# Minibinder substitutions against a group 1 truncated hemoglobin

The target is a group 1 truncated hemoglobin from Actinomycetes.

Target sequence: MDPTLYDALGGREAIGAAVDGLYGRLLTDPETGPVFEGIDMPRLRNHMISFLAAALGSDLVYAGRDMGDAHAGLHITDRMFDRTAAHLEAVLAQLSVPEALVERVLITIAPLRAAIVHGNALV

Starting binder sequence: MSRREKTRQELISQLKDAIAVVKENMSGRRARQLIALLEDILSNAQNGDFSKSGFMFVRVVRRHALQ

Predicted starting complex, target first:
């Protein structure tokens, strides 16, 4: 019996650490930081943790809006998504997540690009 | 040719290869989503809008398709 990616990464606590690292990088990156001006960051943090937990196989049902609706107010461009994915790779590597697990996370979220960028409700 | 232009051409070449690999080894909705992802990145690169993140997506998608 194989664990979910969620379990393999260390459950909600590990996802929280990854999300904290991710937003730390995004807020200090001059190309992504301005997007978050005026955003309720604690609320966004909690939504991201729940979203990633569900996407990575947690039994937790994501109770928020679907992917497109959840991002509709942020104007996420192609460039923003791609930089965010690169930051996530770097954060997971910094947390010593094995390369194979990092790649599994990235392949799981990569198909969401269209829904996030275009506001598409494909999730 | 500049180093940036060489990098752009290499990324374009790798994206086209990755798209072909997905088409040859996968089918269904997942394949269509990954092809759409790579085609969007390819279009941006052809217009000069690219970064090293493109190589990350090529590597990850291509490896997945060959599993």
């Amino acid at each position: 019996m194989d664990p979910t990616l969620y379990d393999a990464l260390g459950g909600r606590e590990a996802i929280g650490a990854a999300v904290d690292g991710l937003y730390g990088r995004l807020l200090t990156d001059p190309e992504t930081g301005p997007v978050f001006e005026g955003i309720d960051m604690p609320r966004l943090r909690n939504h991201m943790i729940s979203f990633l937990a569900a996407a990575l196989g947690s039994d937790l049902v994501y109770a928020g809006r679907d992917m497109g609706d959840a991002h509709a107010g942020l104007h996420i461009t192609d460039r923003m998504f791609d930089r965010t994915a690169a930051h996530l790779e770097a954060v997971l590597a910094q947390l010593s997540v094995p390369e194979a697990l990092v790649e599994r996370v990235l392949i799981t979220i990569a198909p969401l690009r269209a829904a996030i960028v275009h506001g598409n409700a494909l999730v | 040719m500049s180093r940036r232009e060489k990098t752009r051409q290499e990324l374009i070449s790798q994206l086209k290869d990755a798209i072909a690999v997905v088409k040859e080894n996968m089918s269904g909705r997942r394949a269509r989503q990954l092809i759409a992802l790579l085609e969007d990145i390819l279009s941006n690169a052809q217009n000069g809008d690219f970064s090293k993140s493109g190589f990350m997506f090529v590597r990850v998608v291509r490896r997945h398709a060959l599993q």

All structures and binding outcomes here are computed predictions, not measurements.

## Candidate 1: Leu34Trp, Asp40Tyr, Val61Tyr

Aromatics replace binder Leu34 and Val61, which both rest against target Ile107, and Asp40, which forms a salt bridge with target Arg113. The candidate is a poorer predicted binder than the starting design. It cannot be placed reliably on the target, possibly because the rings crowd Ile107.

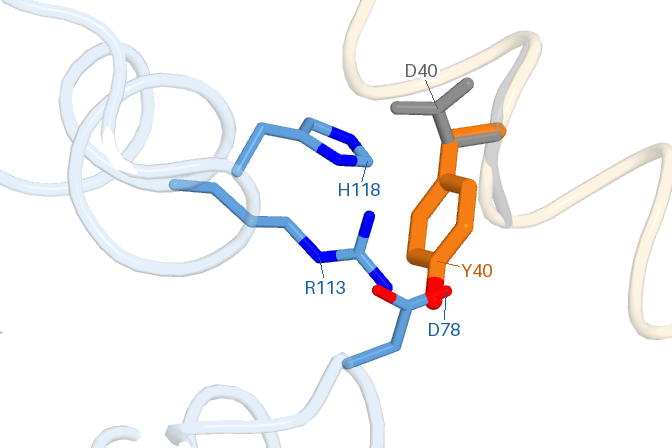
Asp40Tyr overlaid on the earlier pose, with the old side chain gray, the new one orange, and target Asp78, Arg113 and His118 blue. Each close-up shows one of several predicted models, with close polar atoms joined by dashes; the text counts only contacts that most of the models share.

## Candidate 2: Arg30Gln, Ser53Lys

Binder Arg30 hydrogen-bonds to the backbone of target Ile107, and Ser53 lies against target Asp82. Substituting both is predicted to be deleterious. No dependable pose emerges, so contacts cannot explain the loss.

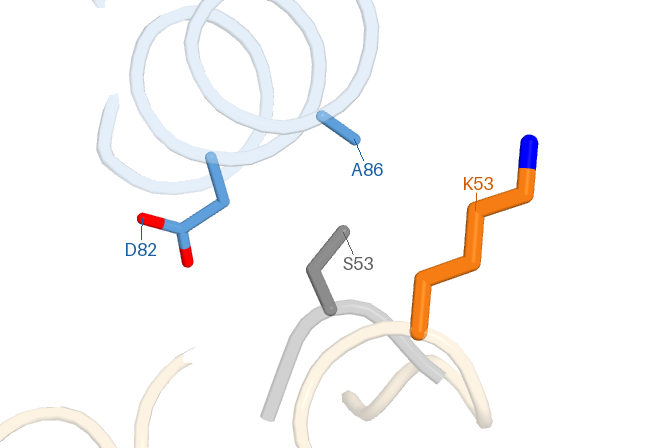
Ser53Lys overlaid on the earlier pose, beside target Asp82 and Ala86.

## Candidate 3: Leu37Lys, Val61Phe, His64Asp

Binder Leu37 contacts target Ala110 and Arg113, while Val61 and His64 meet target Ile107. The result is a poorer predicted binder with uncertain placement. Extra bulk and a carboxylate may both suit the nonpolar Ile107 badly.

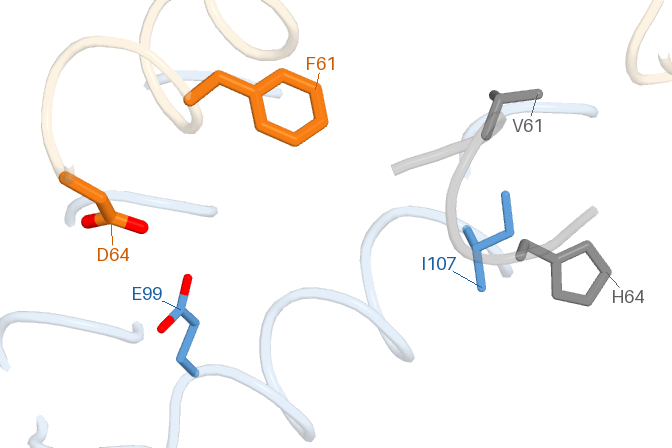
Val61Phe and His64Asp overlaid on the earlier pose, with target Glu99 and Ile107.

## Candidate 4: Arg30Tyr, Asp49Gln, Met56Phe, Val60Met

Binder Met56 covers target Ala85, Ala86, Glu89 and Leu106, and Val60 covers target Leu106 and Ile107. Binder Arg30 bonds to the Ile107 backbone, and loop residue Asp49 grazes target Arg79. Together the substitutions are predicted to be deleterious. The pose is unresolved, though larger side chains on binder helix 3 could overfill the interface.

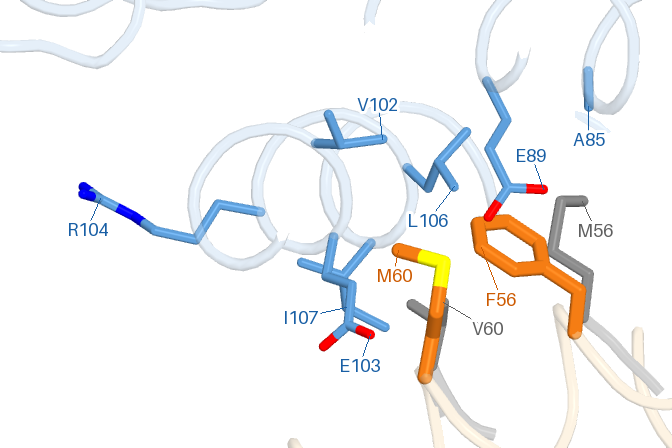
Met56Phe and Val60Met overlaid on the earlier pose, with target Ala85, Glu89, Leu106 and Ile107.

## Candidate 5: Arg29Met, Gln33Lys

On binder helix 2, Arg29 has no consistent partner and Gln33 leans on target Pro111. This candidate is a poorer predicted binder, with no trustworthy pose to show why. The starting sequence remains the working design.

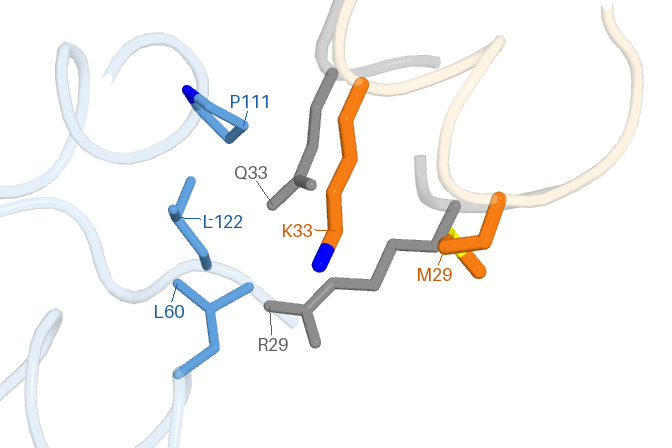
Gln33Lys and Arg29Met with target Leu60, Pro111 and Leu122.

## Candidate 6: Arg30Glu, Ile41Leu

Binder Arg30 donates a hydrogen bond to the target's Ile107 backbone, and Ile41 brushes target Arg113. The pair is predicted to be beneficial and enters the working design.

Glu30 has no lasting contact, and Leu41 only skims target Asp82 and Arg113. Binder Leu37 loses target Ala110, and binder Asp49 approaches the like-charged target Asp78. These contacts do not explain the gain.

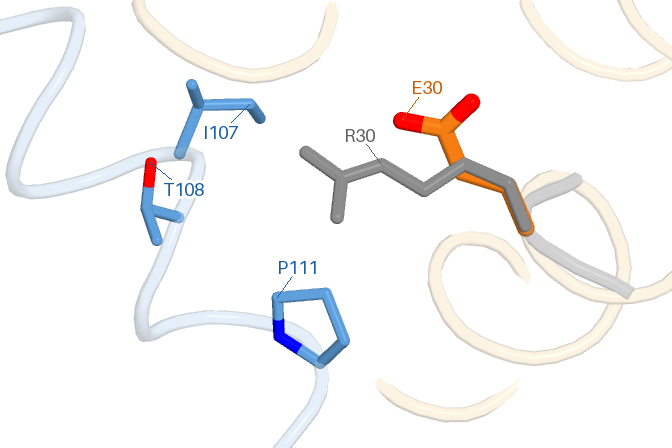
Arg30Glu with target Ile107, Thr108 and Pro111.

## Candidate 7: Leu34Pro, Ser53Met, Phe57Tyr, Arg63Lys

Binder Leu34, Ser53 and Arg63 touch target Ile107, Asp82 and Glu103, respectively, while Phe57 sits against target Phe81, Asp82, Ala85 and Ala110. The candidate is a much poorer predicted binder. Its placement is unreliable, and proline, lacking a backbone NH, may disrupt binder helix 2.

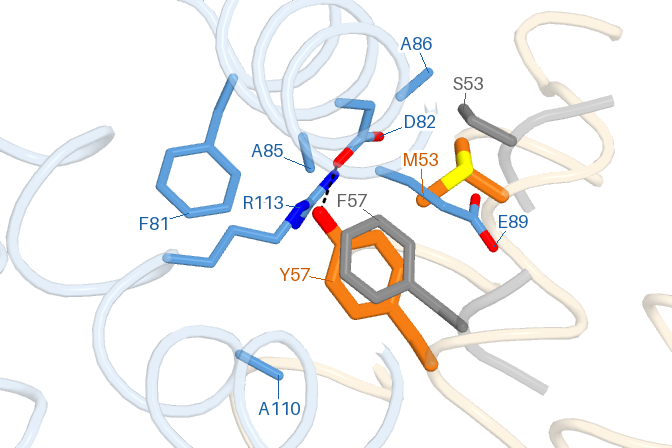
Phe57Tyr and Ser53Met with target Phe81, Asp82, Ala85 and Ala110.

## Candidate 8: Leu34Arg, Leu41Lys, Asp49Asn, Arg59Pro

Binder Leu34 contacts target Ile107, and Leu41 grazes target Asp82 and Arg113. Binder Asp49, near target Asp78, pairs with target Arg79, and Arg59 pairs with target Glu89. The set is predicted to be strongly deleterious, and no clear pose results. A charge against Ile107 and a proline within helix 3 are plausible causes.

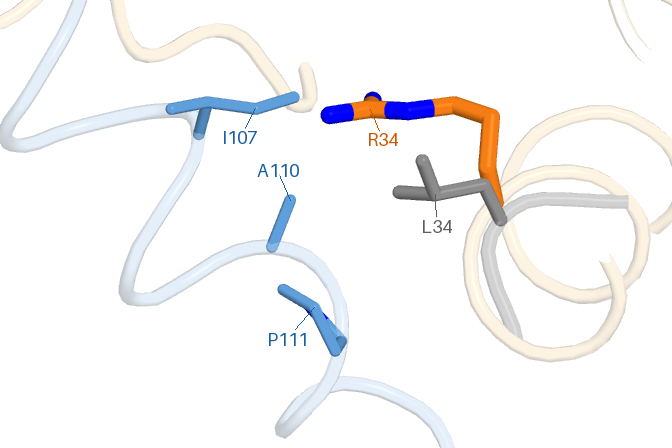
Leu34Arg overlaid on the earlier pose, with target Ile107, Ala110 and Pro111.

## Candidate 9: Leu37Asp, Asp40Gln

Both binder residues engage target Arg113, Leu37 by packing and Asp40 through a salt bridge. The candidate is a better predicted binder and becomes the working design.

The binder shifts, bringing Asp37 and Leu41 against target Pro111 and leaving Gln40 without a steady partner. Binder Asp49 leaves target Asp78 and Arg79 for a salt bridge and backbone hydrogen bond with Arg113. That exchange may outweigh the lost bond between binder Asn44 and target Asp78.

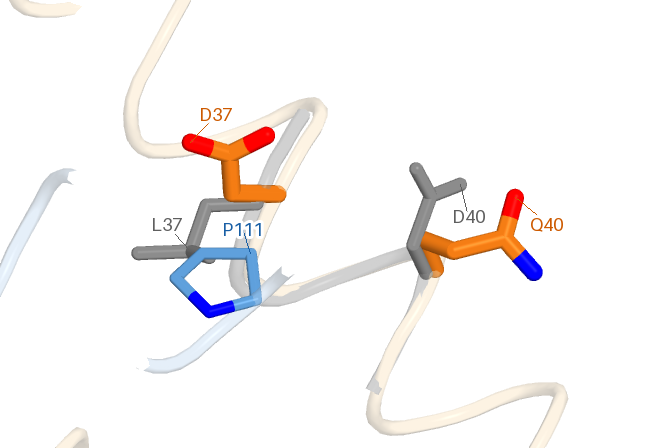
Leu37Asp and Asp40Gln with target Pro111, the earlier binder overlaid on the new pose.

## Candidate 10: Asp37Tyr, Ser51Asn, Phe57Met, Arg59Lys

Binder Asp37 touches target Pro111, and Ser51 touches target Asp78 and bonds to Asp82. Binder Phe57 now covers target Ile107, Ala110 and Pro111, and Arg59 pairs with target Glu89. The substitutions are predicted to be deleterious.

In a shifted pose, Tyr37 meets target Ala110 and Arg113, Met57 meets target Leu106, and Asn51 makes only glancing contacts. Lys59 has no stable partner and binder Asp49 releases Arg113, so lost salt bridges may contribute.

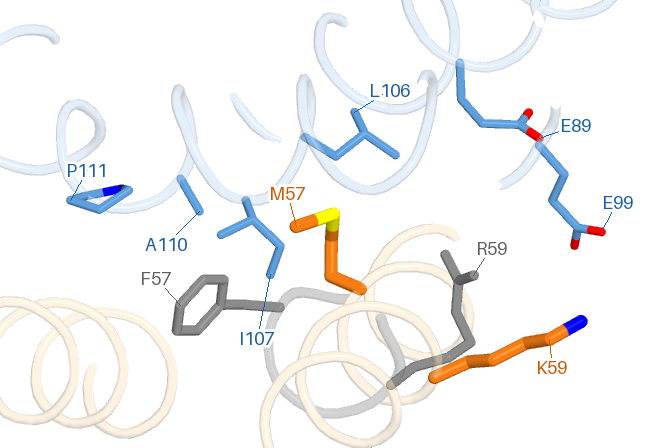
Phe57Met and Arg59Lys with target Glu89, Leu106, Ile107, Ala110 and Pro111.

## Candidate 11: Leu34Tyr, Ser51Gln, Ser53His, Phe57Met

Both binder serines hydrogen-bond to target Asp82, while Leu34 and Phe57 share target Ile107. A much poorer predicted binder results. It has no settled pose, perhaps because the longer side chains cannot reproduce the serines' close bonds.

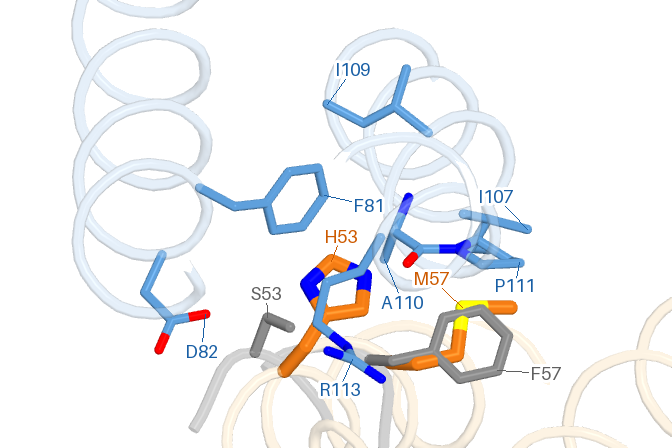
Ser53His and Phe57Met overlaid on the earlier pose, with target Phe81, Asp82, Ile107 and Ala110.

## Candidate 12: Gln40Asp, Asn44Gln, Lys52His

Binder Gln40 lacks a regular contact, and Asn44 grazes target Ala114. Binder Lys52 makes a backbone hydrogen bond with target Asp82 but lies near the positive target Arg79. The combination is predicted to be beneficial and is carried forward.

Gln44 bonds to target Arg113, and His52 keeps the backbone bond without the like-charge pairing. Either could help, whereas Asp40 has no steady contact.

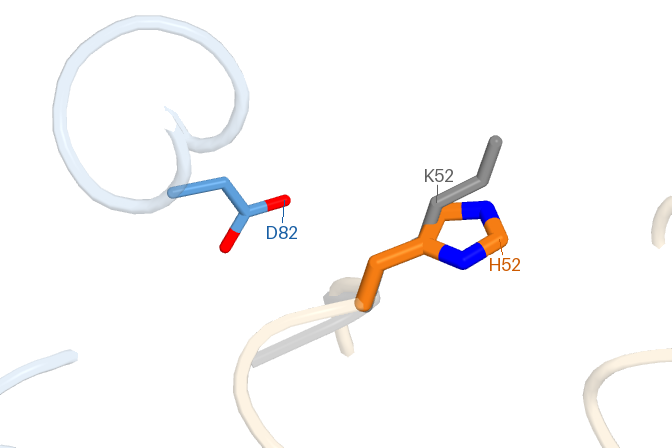
Lys52His with target Asp82.

## Candidate 13: Ser53Tyr, Phe57Ile

Binder Ser53 touches target Phe81 and bonds to Asp82, while Phe57 spans target Ile107, Ala110 and Pro111. Replacing them gives a much poorer predicted binder.

Tyr53 lies on target Phe81, Ala85 and Ala110 and bonds to the backbone of target Leu106, now Ile57's only partner. The pose moves, separating binder Asp37 from target Pro111 and binder Gln44 from target Arg113. The new packing apparently fails to repay these losses.

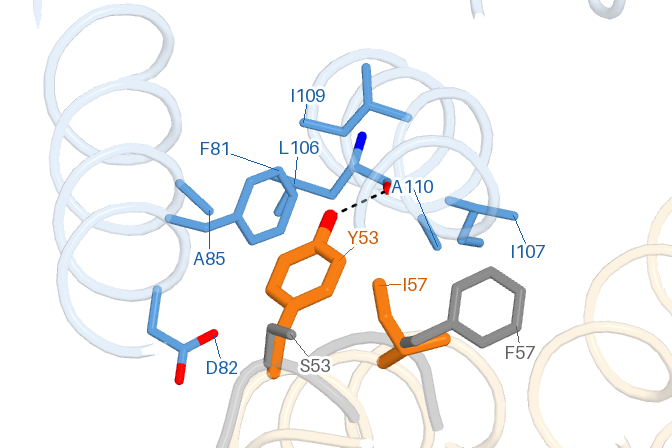
Ser53Tyr and Phe57Ile with target Phe81, Asp82, Ala85, Leu106 and Ala110.

## Candidate 14: Asp49Ala, Phe57Tyr

Binder Asp49 forms a salt bridge with target Arg113 and a hydrogen bond with target His118. Binder Phe57 covers target Ile107, Ala110 and Pro111. The change is predicted to be strongly deleterious, leaving the placement uncertain. Losing the carboxylate and putting a hydroxyl against a nonpolar surface may both cost.

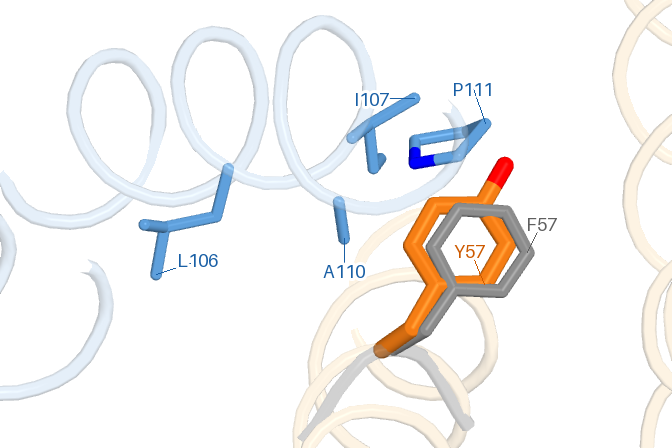
Phe57Tyr overlaid on the earlier pose, with target Leu106, Ile107, Ala110 and Pro111.

## Candidate 15: Val61Leu, Arg63Glu

Binder Val61 brushes target Ile107, and Arg63 forms salt bridges with target Glu99 and Glu103. This is a much poorer predicted binder. No credible pose is found, and repulsion between Glu63 and those glutamates is a likely contributor.

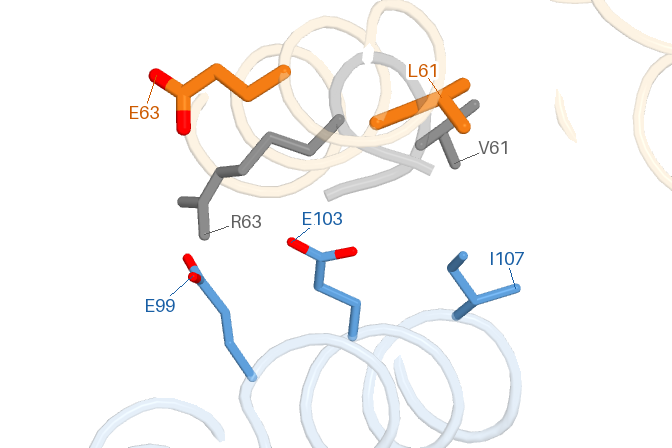
Arg63Glu and Val61Leu overlaid on the earlier pose, with target Glu99, Glu103 and Ile107.

## Candidate 16: Gln44Asn, His52Lys, Ser53Glu, Phe57Trp

Binder Gln44 bonds to target Arg113, His52 and Ser53 bond to target Asp82, and Phe57 rests on target Ile107, Ala110 and Pro111. The candidate is a better predicted binder, and all four substitutions join the working design.

The pose shifts. Trp57 spreads across target Phe81, Ala85, Leu106 and Ala110 and hydrogen-bonds to Asp82. Glu53 forms a salt bridge with target Arg83, although Lys52 also lies near that positive charge, and Asn44 bonds to target Asp78. The broad indole and new ion pair may compensate for binder Asp49 losing target Arg113, but no substitution is tested alone.

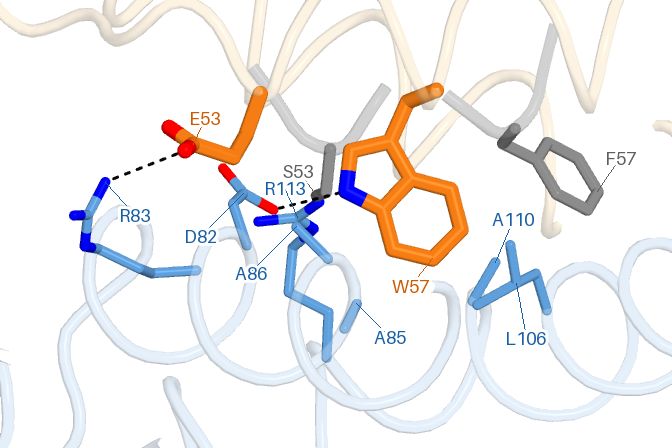
Phe57Trp and Ser53Glu with target Asp82, Arg83, Ala85, Leu106 and Ala110.

## Candidate 17: Val60Ala, Arg63Leu

Binder Val60 sits against target Glu103, Leu106 and Ile107, and Arg63 pairs with target Glu99 and Glu103. The substitutions are predicted to be strongly deleterious. Ala60 retains only Leu106 and Ile107, and Leu63 scarcely reaches Glu103. Lost salt bridges and thinner packing probably account for the drop.

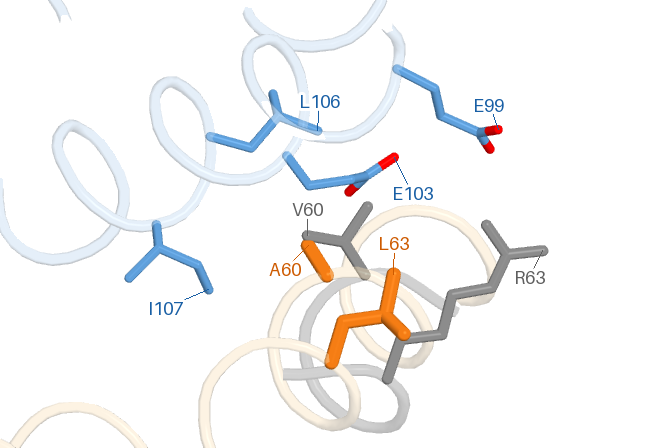
Val60Ala and Arg63Leu with target Glu99, Glu103, Leu106 and Ile107.

## Candidate 18: Asp37Phe, Gly54Phe

Binder Asp37 now only grazes target Ala110, Pro111 and Arg113, and Gly54 has no persistent contact. The two phenylalanines are predicted to be beneficial together and are kept.

Phe37 settles against Ala110 and Arg113, while Phe54 lightly touches target Asp82 and Arg113. Binder Asp49 replaces Asp40 as the like charge near target Asp78. Fuller packing around Arg113 plausibly explains the gain.

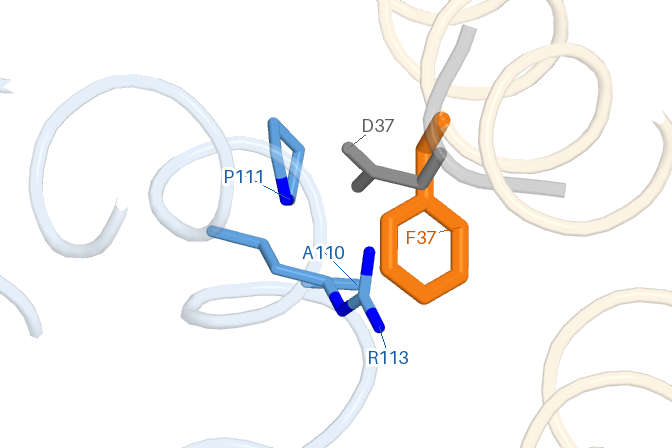
Asp37Phe with target Ala110, Pro111 and Arg113.

## The resulting design

Candidate 18 ranks highest and is a much better predicted binder than the start, with a confidently modelled interface. Its net substitutions are Arg30Glu, Leu37Phe, Ile41Leu, Ser53Glu, Gly54Phe and Phe57Trp.

Final binder sequence: MSRREKTRQELISQLKDAIAVVKENMSGREARQLIAFLEDLLSNAQNGDFSKEFFMWVRVVRRHALQ

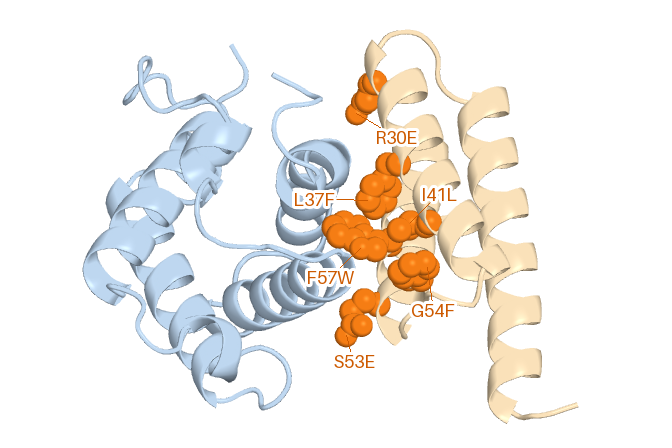
The final complex, with the target pale blue, the binder pale orange and side chains that differ from the start as orange spheres.

## What the predictions favor against this target

The predictions favor a nonpolar center on binder helix 3. Met56, Trp57 and Val60 cover the target surface around Phe81, Ala85, Leu106 and Ala110, with the tryptophan also bonding to target Asp82. Binder Leu34, Val61 and His64 surround target Ile107, while binder Phe37 and Leu41 lie against target Arg113.

Around this center, they favor complementary polar groups: binder arginines at 59 and 63 for target Glu89, Glu99 and Glu103, glutamate at 53 for target Arg83, and an amide at 44 for hydrogen bonding.

They disfavor helical prolines, replacing binder Leu34 or Arg63, enlarging Val61, and placing Tyr, Met or Ile at 57. Position 37 depends on context, since both Asp and Phe appear in better predicted binders. Every candidate combines substitutions, so these preferences are inferences from groups of changes.